Redesigning an antibody against ferrous iron transport protein A

The target is an archaeal ferrous iron transport protein A: MIKNIIPLLNLREGKEGKIVELRGGFGFQRKIRVMGLREGKKIRIVSIQPAGGPITIEAEGNMVTIGRGMAQRIFVEVE

The starting binder is an antibody Fv: VH: QVQLEQSGAEVKKPGSSVKVSCKASGPTSDDFAISWVRQAPGQGLEWMGRIIAVFDKINYAQKFQGRVTFTADKSTATSYMELRSLKSEDTAVYYCARLEDADDYLVMDVWGLGTTVTVSS VL: DIVMTQSPLSLPVIPGEPASISCRSSQSLLFIDGKNYLDWYLQKPGQSPQLLIYLASNRFSGVPDRFSGSGSGTDFTLTISRVEAEDVGVYYCLQSVLVPTDTFGGGTKLEIK

The predicted pose of the binder on its target:
């Protein structure tokens, strides 16, 4: 089975993925983890705001809203 | 000045393993992160992977997946690289390099002097 | 894996003259954030590597301004506006755009003629 790793931004509403890479320096790594996101976390896209607005995801039952700047640094493995 | 002190040279037989240490000394940050890079005699640099100990994050280069293990002890500011099932082509100088922020991007800013590992029968 | 191709393999130069070193990648290093994930390192004879340029064009702290990086996508250049004797060594590019594996180029040896 071929594994696909894509930016979170390429995942559409209702689709699931597993976080496999968080691209950024120490500040980004700390910030994303405070929000409850880390490598290995399974997530689902709940909503995508139009016109470059934020993205809401569900991560293990918790809702997290992130901006596109942060989202483009998050990589997920999809089936 | 931050310095990375690596363990001494090793001579190993094929099929064995080697564990190289990398200790940061001098003024250090709370964020302890190390990349491992090797260089075979007369060859270029080969990236082996990185460990970002503060976040329990490890990336192994695909070539080494399953054969290499990175560990770290933050209390001693020491990282370890263990390479198993050694072959003659693993003969190389093994470098550790500190990962540090440059514009929210991690770069290898300080390098150890290297550890020579020779694999011969 | 992304293949990184450097040219020339060896570059003899006269001190005071400019030099250019090329790095080409098999896939674009330009990411969706608008950044090119390409770094340049120098390994002087008998020494460990040292960082020169990160993200294609940013000089690392303490690096002389005679070093500059340019390019985007698949084609990158390291330029030394006026080569000095201390600049001899092997120059490596490194890509970090593809997860999980970073890849070094094969190196370009800069020599004084």
């Amino acid at each position: 089975m071929i594994k696909n790793i894509i930016p979170l931004l390429n995942l559409r509403e209702g689709k699931e993925g597993k976080i496999v890479e968080l691209r950024g320096g120490f500040g980004f790594q700390r910030k994303i983890r405070v929000m409850g996101l880390r490598e290995g976390k399974k997530i689902r896209i709940v909503s995508i705001q139009p016109a470059g607005g934020p993205i809401t995801i569900e991560a293990e039952g918790n809702m997290v809203t992130i901006g596109r700047g942060m989202a483009q640094r998050i990589f997920v493995e999809v089936e | 000045q931050v310095q990375l002190e690596q363990s001494g040279a090793e001579v190993k037989k094929p099929g064995s393993s080697v564990k190289v240490s990398c200790k940061a000394s001098g003024p250090t940050s709370d964020d302890f992160a190390i990349s491992w890079v090797r260089q075979a005699p007369g060859q270029g640099l080969e990236w082996m992977g990185r460990i970002i100990a503060v976040f329990d994050k490890i990336n192994y280069a695909q070539k080494f997946q399953g054969r290499v293990t990175f560990t770290a002890d933050k209390s001693t500011a020491t990282s370890y690289m263990e390479l198993r099932s050694l072959k003659s082509e693993d003969t190389a100088v093994y470098y550790c390099a500190r990962l540090e922020d440059a514009d929210d991007y991690l770069v290898m800013d300080v390098w150890g002097l290297g550890t020579t590992v020779t694999v011969s029968s | 894996d992304i293949v990184m191709t450097q040219s020339p393999l060896s570059l003899p130069v006269i001190p005071g003259e400019p030099a250019s070193i090329s790095c080409r990648s098999s896939q674009s290093l330009l990411f969706i954030d608008g950044k090119n994930y390409l770094d340049w390192y120098l390994q002087k004879p008998g020494q460990s590597p040292q960082l020169l340029i990160y993200l294609a064009s940013n000089r690392f702290s303490g690096v002389p301004d005679r070093f500059s990086g340019s390019g985007s996508g698949t084609d990158f250049t390291l330029t030394i506006s006026r080569v000095e004797a201390e600049d001899v060594g092997v120059y490596y590019c490194l890509q970090s755009v593809l997860v999980p594996t970073d890849t070094f180029g094969g190196g370009t040896k800069l020599e004084i003629k």

Binder residues carry H: (heavy chain) or L: (light chain) and are numbered sequentially along each chain; target residues have no prefix. The site centres on the loop R23, G24, G25 and the helix that follows, bearing F26, Q29, R30 and R33. The heavy chain covers the glycines and this helix and reaches E39. The light chain meets R23, the strand residues P7, E21 and F75, and Q72 in another helix. All structures and changes in binding are computed, and none is measured in a laboratory.

1. H:D31 lies against F26 and forms a salt bridge with R30, H:D104 hydrogen-bonds to the G25 backbone and pairs with R73, and L:F31 rests on F75. Is binding enhanced by the variant H:D31→F, H:D104→Y, L:F31→V? No, it is predicted to be diminished. The model finds no reliable placement, so there are no new contacts to read. Removing the acidic partners of R30 and R73 is a plausible cause.

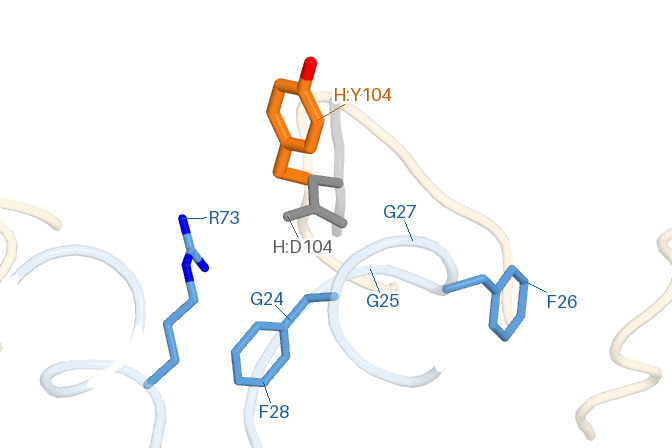
H:D104→Y near G25, F26 and R73, with the old side chain gray, the new one orange and target residues blue. Throughout, dashed lines are the polar contacts of just the one model drawn; only those that persist from model to model count as bonds in the text.

2. H:D31 still pairs with R30, while H:E100 only grazes F26 and L:S96 grazes R23. Can you tell whether H:D31→Y, H:E100→M and L:S96→E improve or worsen binding? Neither; the prediction looks neutral. The tyrosine lies against F26 and R30 and hydrogen-bonds to the arginine, perhaps offsetting the lost salt bridge. The other replacements make little contact, and the starting design stays.

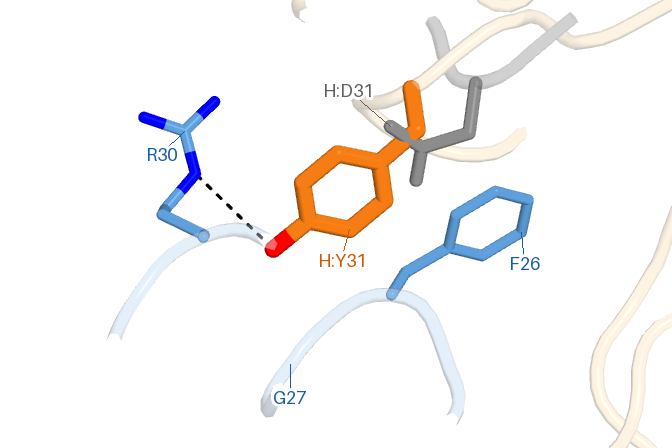
H:D31→Y with F26, G27 and R30.

3. In CDR-H3, H:L99 brushes F26, and H:D101 fits against G25 and F26, hydrogen-bonding to the F26 backbone. What is the expected outcome of H:L99→K with H:D101→Y? Binding is predicted to be severely impaired. No dependable pose emerges. A bulky ring may not fit so close to the backbone, or the lysine's charge may be unwelcome beside F26.

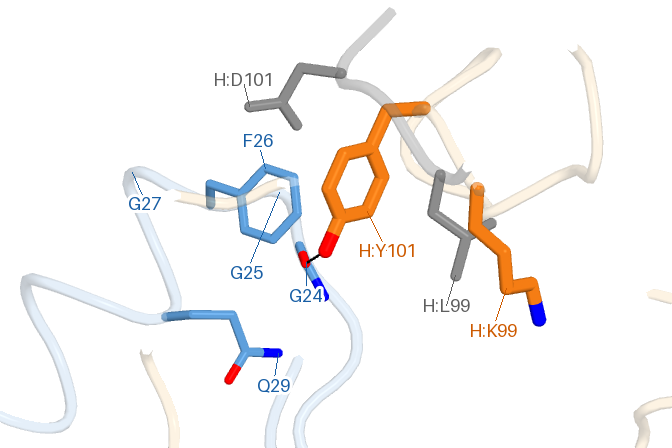
H:D101→Y and H:L99→K with G25, F26 and Q29.

4. H:L106 covers G25 and F26, and L:S96 sits at the edge of R23. Would the H:L106→D, L:S96→P variant bind more weakly than the running best, or more strongly? More weakly, the model predicts. The aspartate hydrogen-bonds to the G25 backbone but leaves F26. The pose shifts, and H:A33 and H:D101 lose F26 too. That ring probably prefers a nonpolar neighbour, although the proline could also disturb CDR-L3.

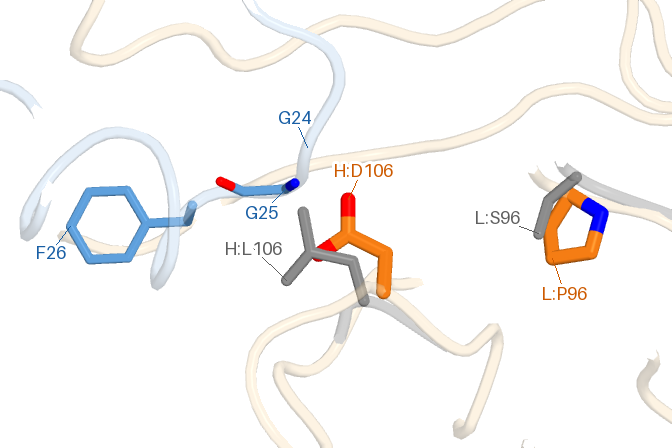
H:L106→D and L:S96→P with G24, G25 and F26, the old binder laid onto the new pose.

5. H:F55 in CDR-H2 spans F26, Q29, R30 and R33, while H:N59 skims E21 and H:Y105 skims G25. Is binding impaired by H:F55→D, H:N59→S and H:Y105→E? Yes, predicted binding is impaired. The aspartate trades broad contact with the helix for a salt bridge to R33, and the other two stay marginal. The cost could lie in that trade or in lost support for CDR-H3 from the tyrosine.

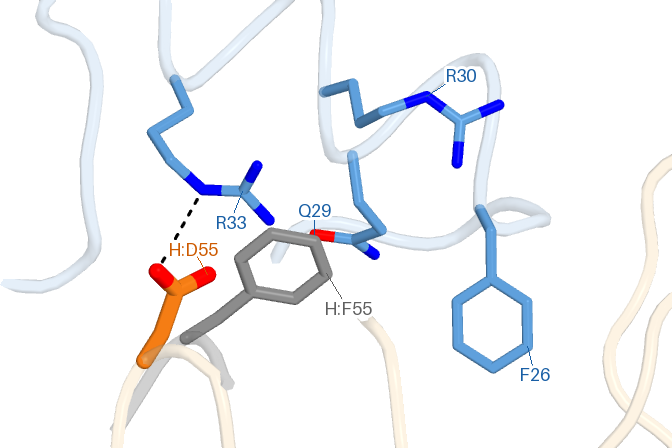
H:F55→D with F26, Q29, R30 and R33.

6. H:D101 holds the F26 backbone, L:F31 touches F75, and L:I32 touches P7 and Q72. Is H:D101→T with L:F31→W and L:I32→Y an upgrade? No, it is modelled as a sideways move and is not kept. Threonine preserves the backbone hydrogen bond, suggesting that a small polar group can serve without a charge. The tryptophan adds P7 and R23, while the tyrosine gives up Q72.

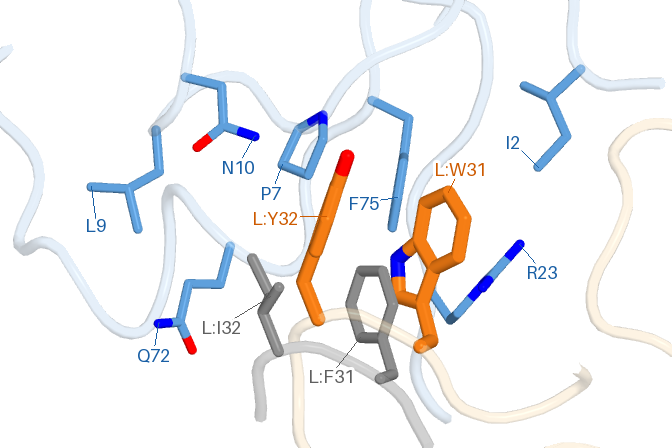
L:F31→W and L:I32→Y with P7, R23, Q72 and F75.

7. L:D33 scarcely reaches Q72, and L:V99 leans on E21. Is binding enhanced by L:D33→L with L:V99→A? No, it is essentially unaltered in the prediction, so the starting design remains. The leucine settles against Q72 and bonds to it through its backbone, and the alanine touches E21 and R23. Added contacts do not necessarily bring a gain.

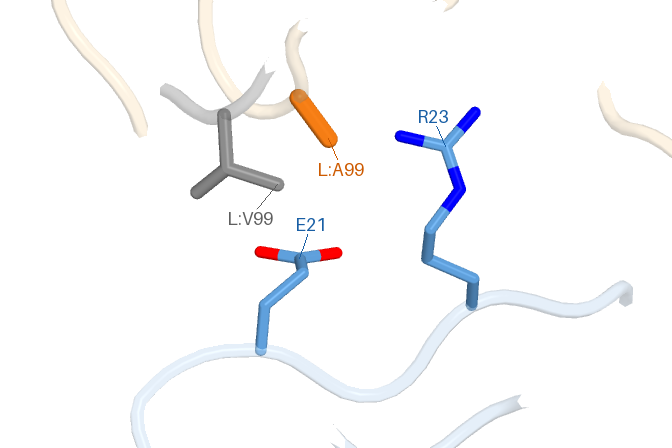
L:V99→A with E21 and R23.

8. In CDR-L3, L:V99 meets E21, but L:P100 has no lasting contact with the target. Do L:V99→P and L:P100→L improve or worsen binding? They improve predicted binding, and this variant becomes the running best. L:P99 touches I5, E21 and F75, while L:L100 lies against E21 and hydrogen-bonds to it through its backbone. Proline lacks a backbone NH, so moving it may free a donor while fitting the loop to the target's strands.

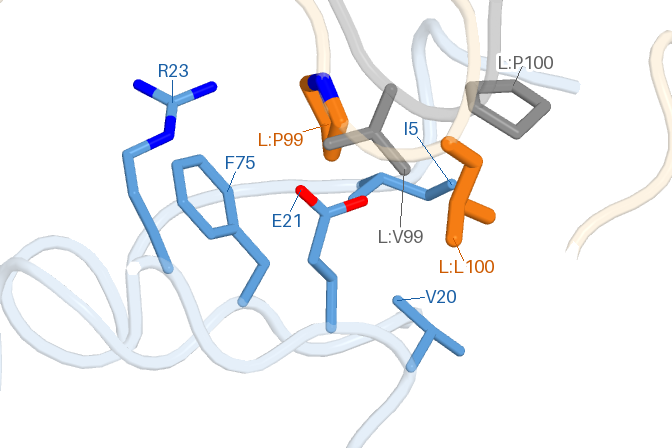
L:V99→P and L:P100→L with I5, E21 and F75.

9. H:F55 still spans the helix from F26 to R33, and L:I32 touches Q72. What should we expect from H:F55→D with L:I32→Q? Computed binding is comparable to the running best, which stays. The aspartate pairs with R33, and the glutamine keeps Q72. H:R50 and H:N59 gain hydrogen bonds to the target's backbone as H:K57 loses its own, along with its E39 salt bridge. CDR-H2 may be able to compensate for the missing ring in this setting.

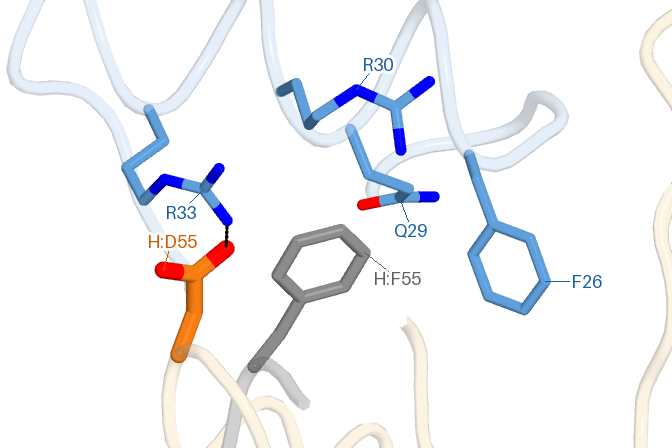
H:F55→D beside F26, Q29, R30 and R33.

10. H:K57 pairs with E39 and hydrogen-bonds to Q29 and the L22 backbone, while H:E100 grazes F26. Would H:K57→T with H:E100→A bind more weakly or more strongly? More strongly, by prediction, and both are carried forward. The threonine hydrogen-bonds to E39, the alanine stays peripheral, and the H:F55 backbone gains a bond to R33. A shorter side chain may let CDR-H2 settle, though removing the glutamate could matter as much.

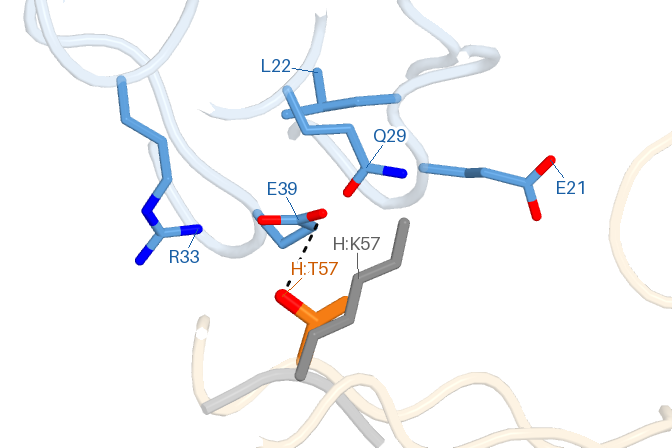
H:K57→T with L22, Q29, R33 and E39.

11. In the running best, L:L100 rests on I2 and I5, and L:D33 just reaches Q72. Is binding impaired by L:D33→E with L:L100→F? Yes, the model has it impaired. The glutamate bonds to Q72 and pairs with R73, but the phenylalanine leaves the isoleucines and merely brushes V20 and E21. L:P99 also loses F75. The lost nonpolar fit seems to outweigh the new salt bridge.

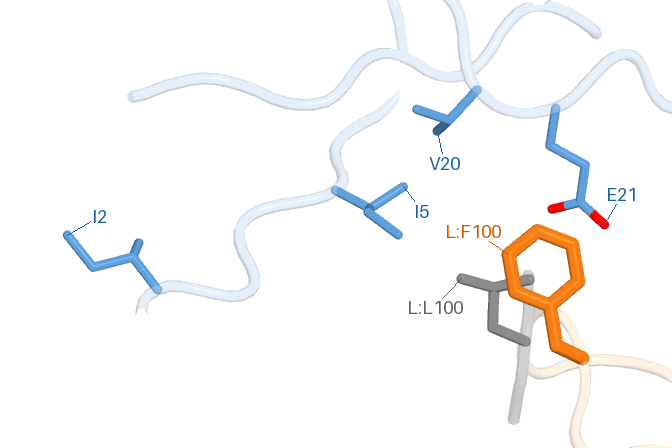
L:L100→F with I2, I5, V20 and E21.

12. H:R50 forms a salt bridge with E21, and H:I52 lightly touches F26 and Q29. Is H:R50→L with H:I52→V an upgrade? No, it is a large predicted downgrade. The leucine makes no stable contact, the valine only skims F26, and H:F55 slips off that ring. Leaving E21 without its positive partner is the likeliest cause, though it is not tested alone.

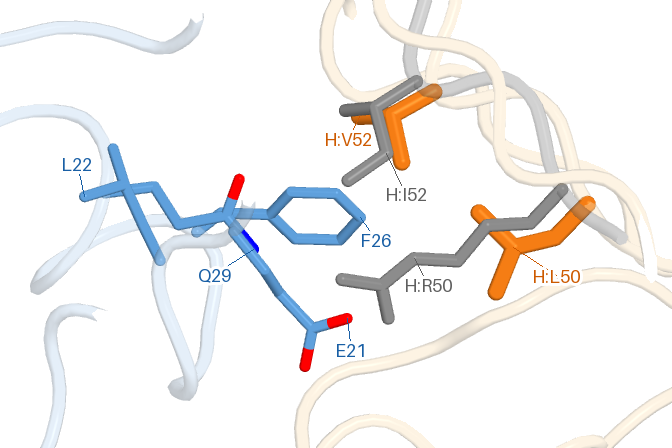
H:R50→L and H:I52→V with E21, L22, F26 and Q29.

13. H:Y105 makes faint contact with G24 and G25, as L:L98 does with R23. Is binding enhanced by H:Y105→S with L:L98→Y? No, it is predicted to be greatly diminished. The serine loses touch with the target, and the new tyrosine stays marginal. H:D104 loses a hydrogen bond to the G25 backbone, and L:K35 comes near the like-charged R73, although L:D33 gains a salt bridge there. The replaced residues may help hold their loops in shape.

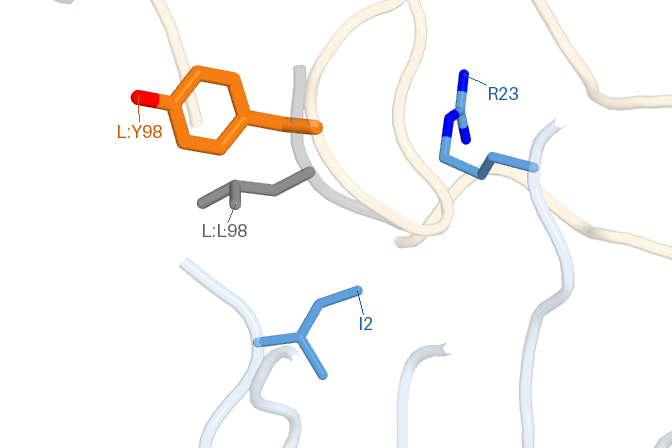
L:L98→Y with I2 and R23.

14. H:F55 covers F26, Q29, R30 and R33, with its backbone bonded to R33, while H:L99 brushes F26. Can you tell whether H:F55→W and H:L99→Y improve or worsen binding? They worsen it in the model. The tryptophan keeps only R30 and R33, without the hydrogen bond, and the tyrosine adds no contact. Either larger side chain may fit its space poorly.

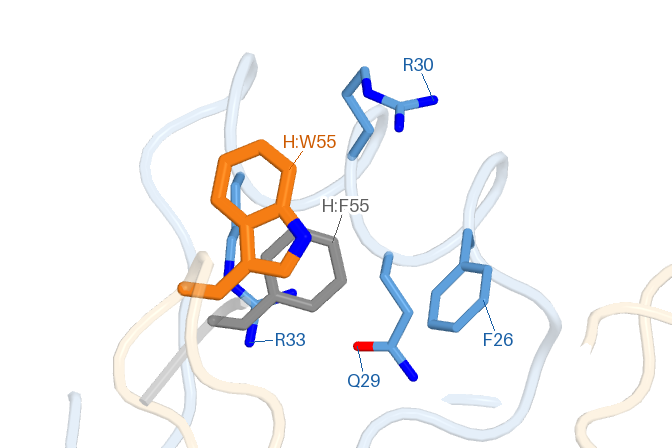
H:F55→W with F26, Q29, R30 and R33.

15. L:Y37 lies against R23, and H:L99 remains at the fringe of F26. What is the expected outcome of H:L99→M with L:Y37→F? Predicted binding is severely impaired. Both new residues keep the old contacts, so the contacts do not explain the result. The leucine's shape or the tyrosine's hydroxyl may matter within the antibody.

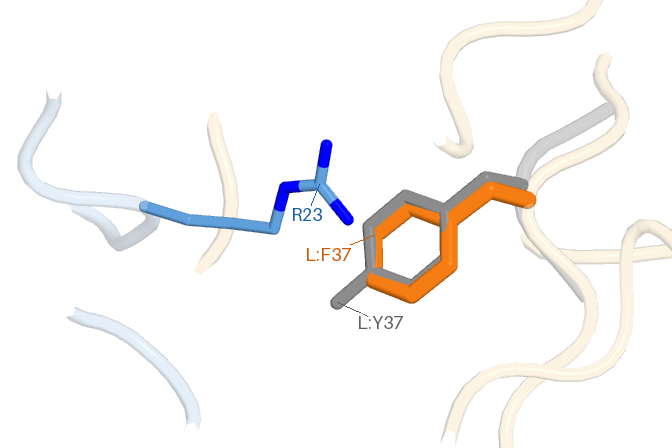
L:Y37→F with R23.

16. H:A33 touches F26, L:I32 touches Q72, and the L:V97 backbone hydrogen-bonds to R23. Would the H:A33→G, L:I32→L, L:V97→F variant bind more weakly or more strongly? More strongly, the model predicts, making it the running best. The glycine gives up F26 while H:I52 gains it, L:L32 reaches P7 as well as Q72, and L:F97 keeps the backbone bond. A closer fit at F26 or P7 may be responsible, but no single replacement can be credited.

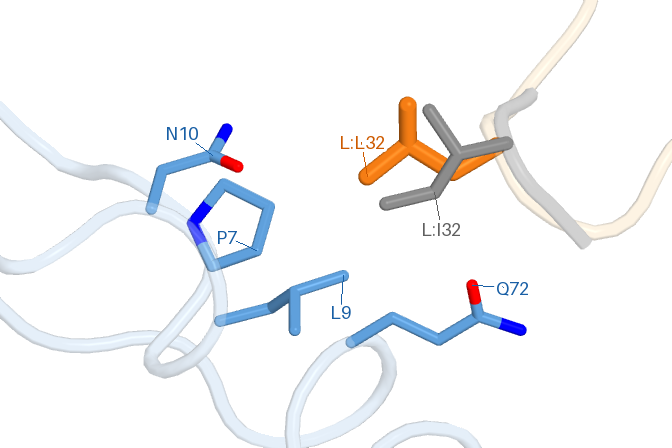
L:I32→L with P7, L9, N10 and Q72.

The overall best combines H:A33→G, H:K57→T, H:E100→A, L:I32→L, L:V97→F, L:V99→P and L:P100→L. It has a confidently modelled interface and is predicted to bind far better than the start.

Its sequence is: VH: QVQLEQSGAEVKKPGSSVKVSCKASGPTSDDFGISWVRQAPGQGLEWMGRIIAVFDTINYAQKFQGRVTFTADKSTATSYMELRSLKSEDTAVYYCARLADADDYLVMDVWGLGTTVTVSS VL: DIVMTQSPLSLPVIPGEPASISCRSSQSLLFLDGKNYLDWYLQKPGQSPQLLIYLASNRFSGVPDRFSGSGSGTDFTLTISRVEAEDVGVYYCLQSFLPLTDTFGGGTKLEIK

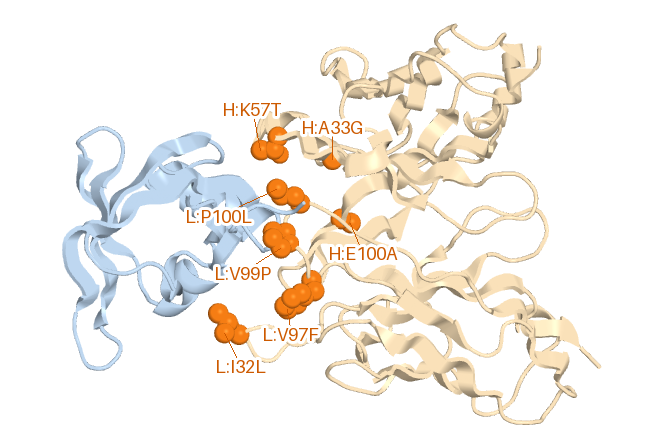
The final complex, with the target pale blue, the binder pale orange and side chains that differ from the start as orange spheres.

What, then, does this target want? At G25 and F26, the predictions favor small polar side chains at H:101 and H:104 that bond to the backbone, with H:D104 also pairing with R73. They favor nonpolar neighbours for the F26 ring at H:52, H:55 and H:106, although aspartate at H:55 is tolerated in one setting. Nearby, they favor arginine at H:50 toward E21 and, alongside H:A100, threonine at H:57 against E39.

On the light chain, the predictions favor proline then leucine at L:99 and L:100 over I5, E21 and F75, an aromatic at L:31, and leucine at L:32 beside P7 and Q72. R23 is held by L:Y37 and the CDR-L3 backbone. They disfavor variants that put bulky rings at H:101, H:104 or L:100, or a charge at H:106. Every variant replacing H:L99 or H:Y105 also fares worse, always in company with other replacements, so even residues that hardly meet the target deserve caution.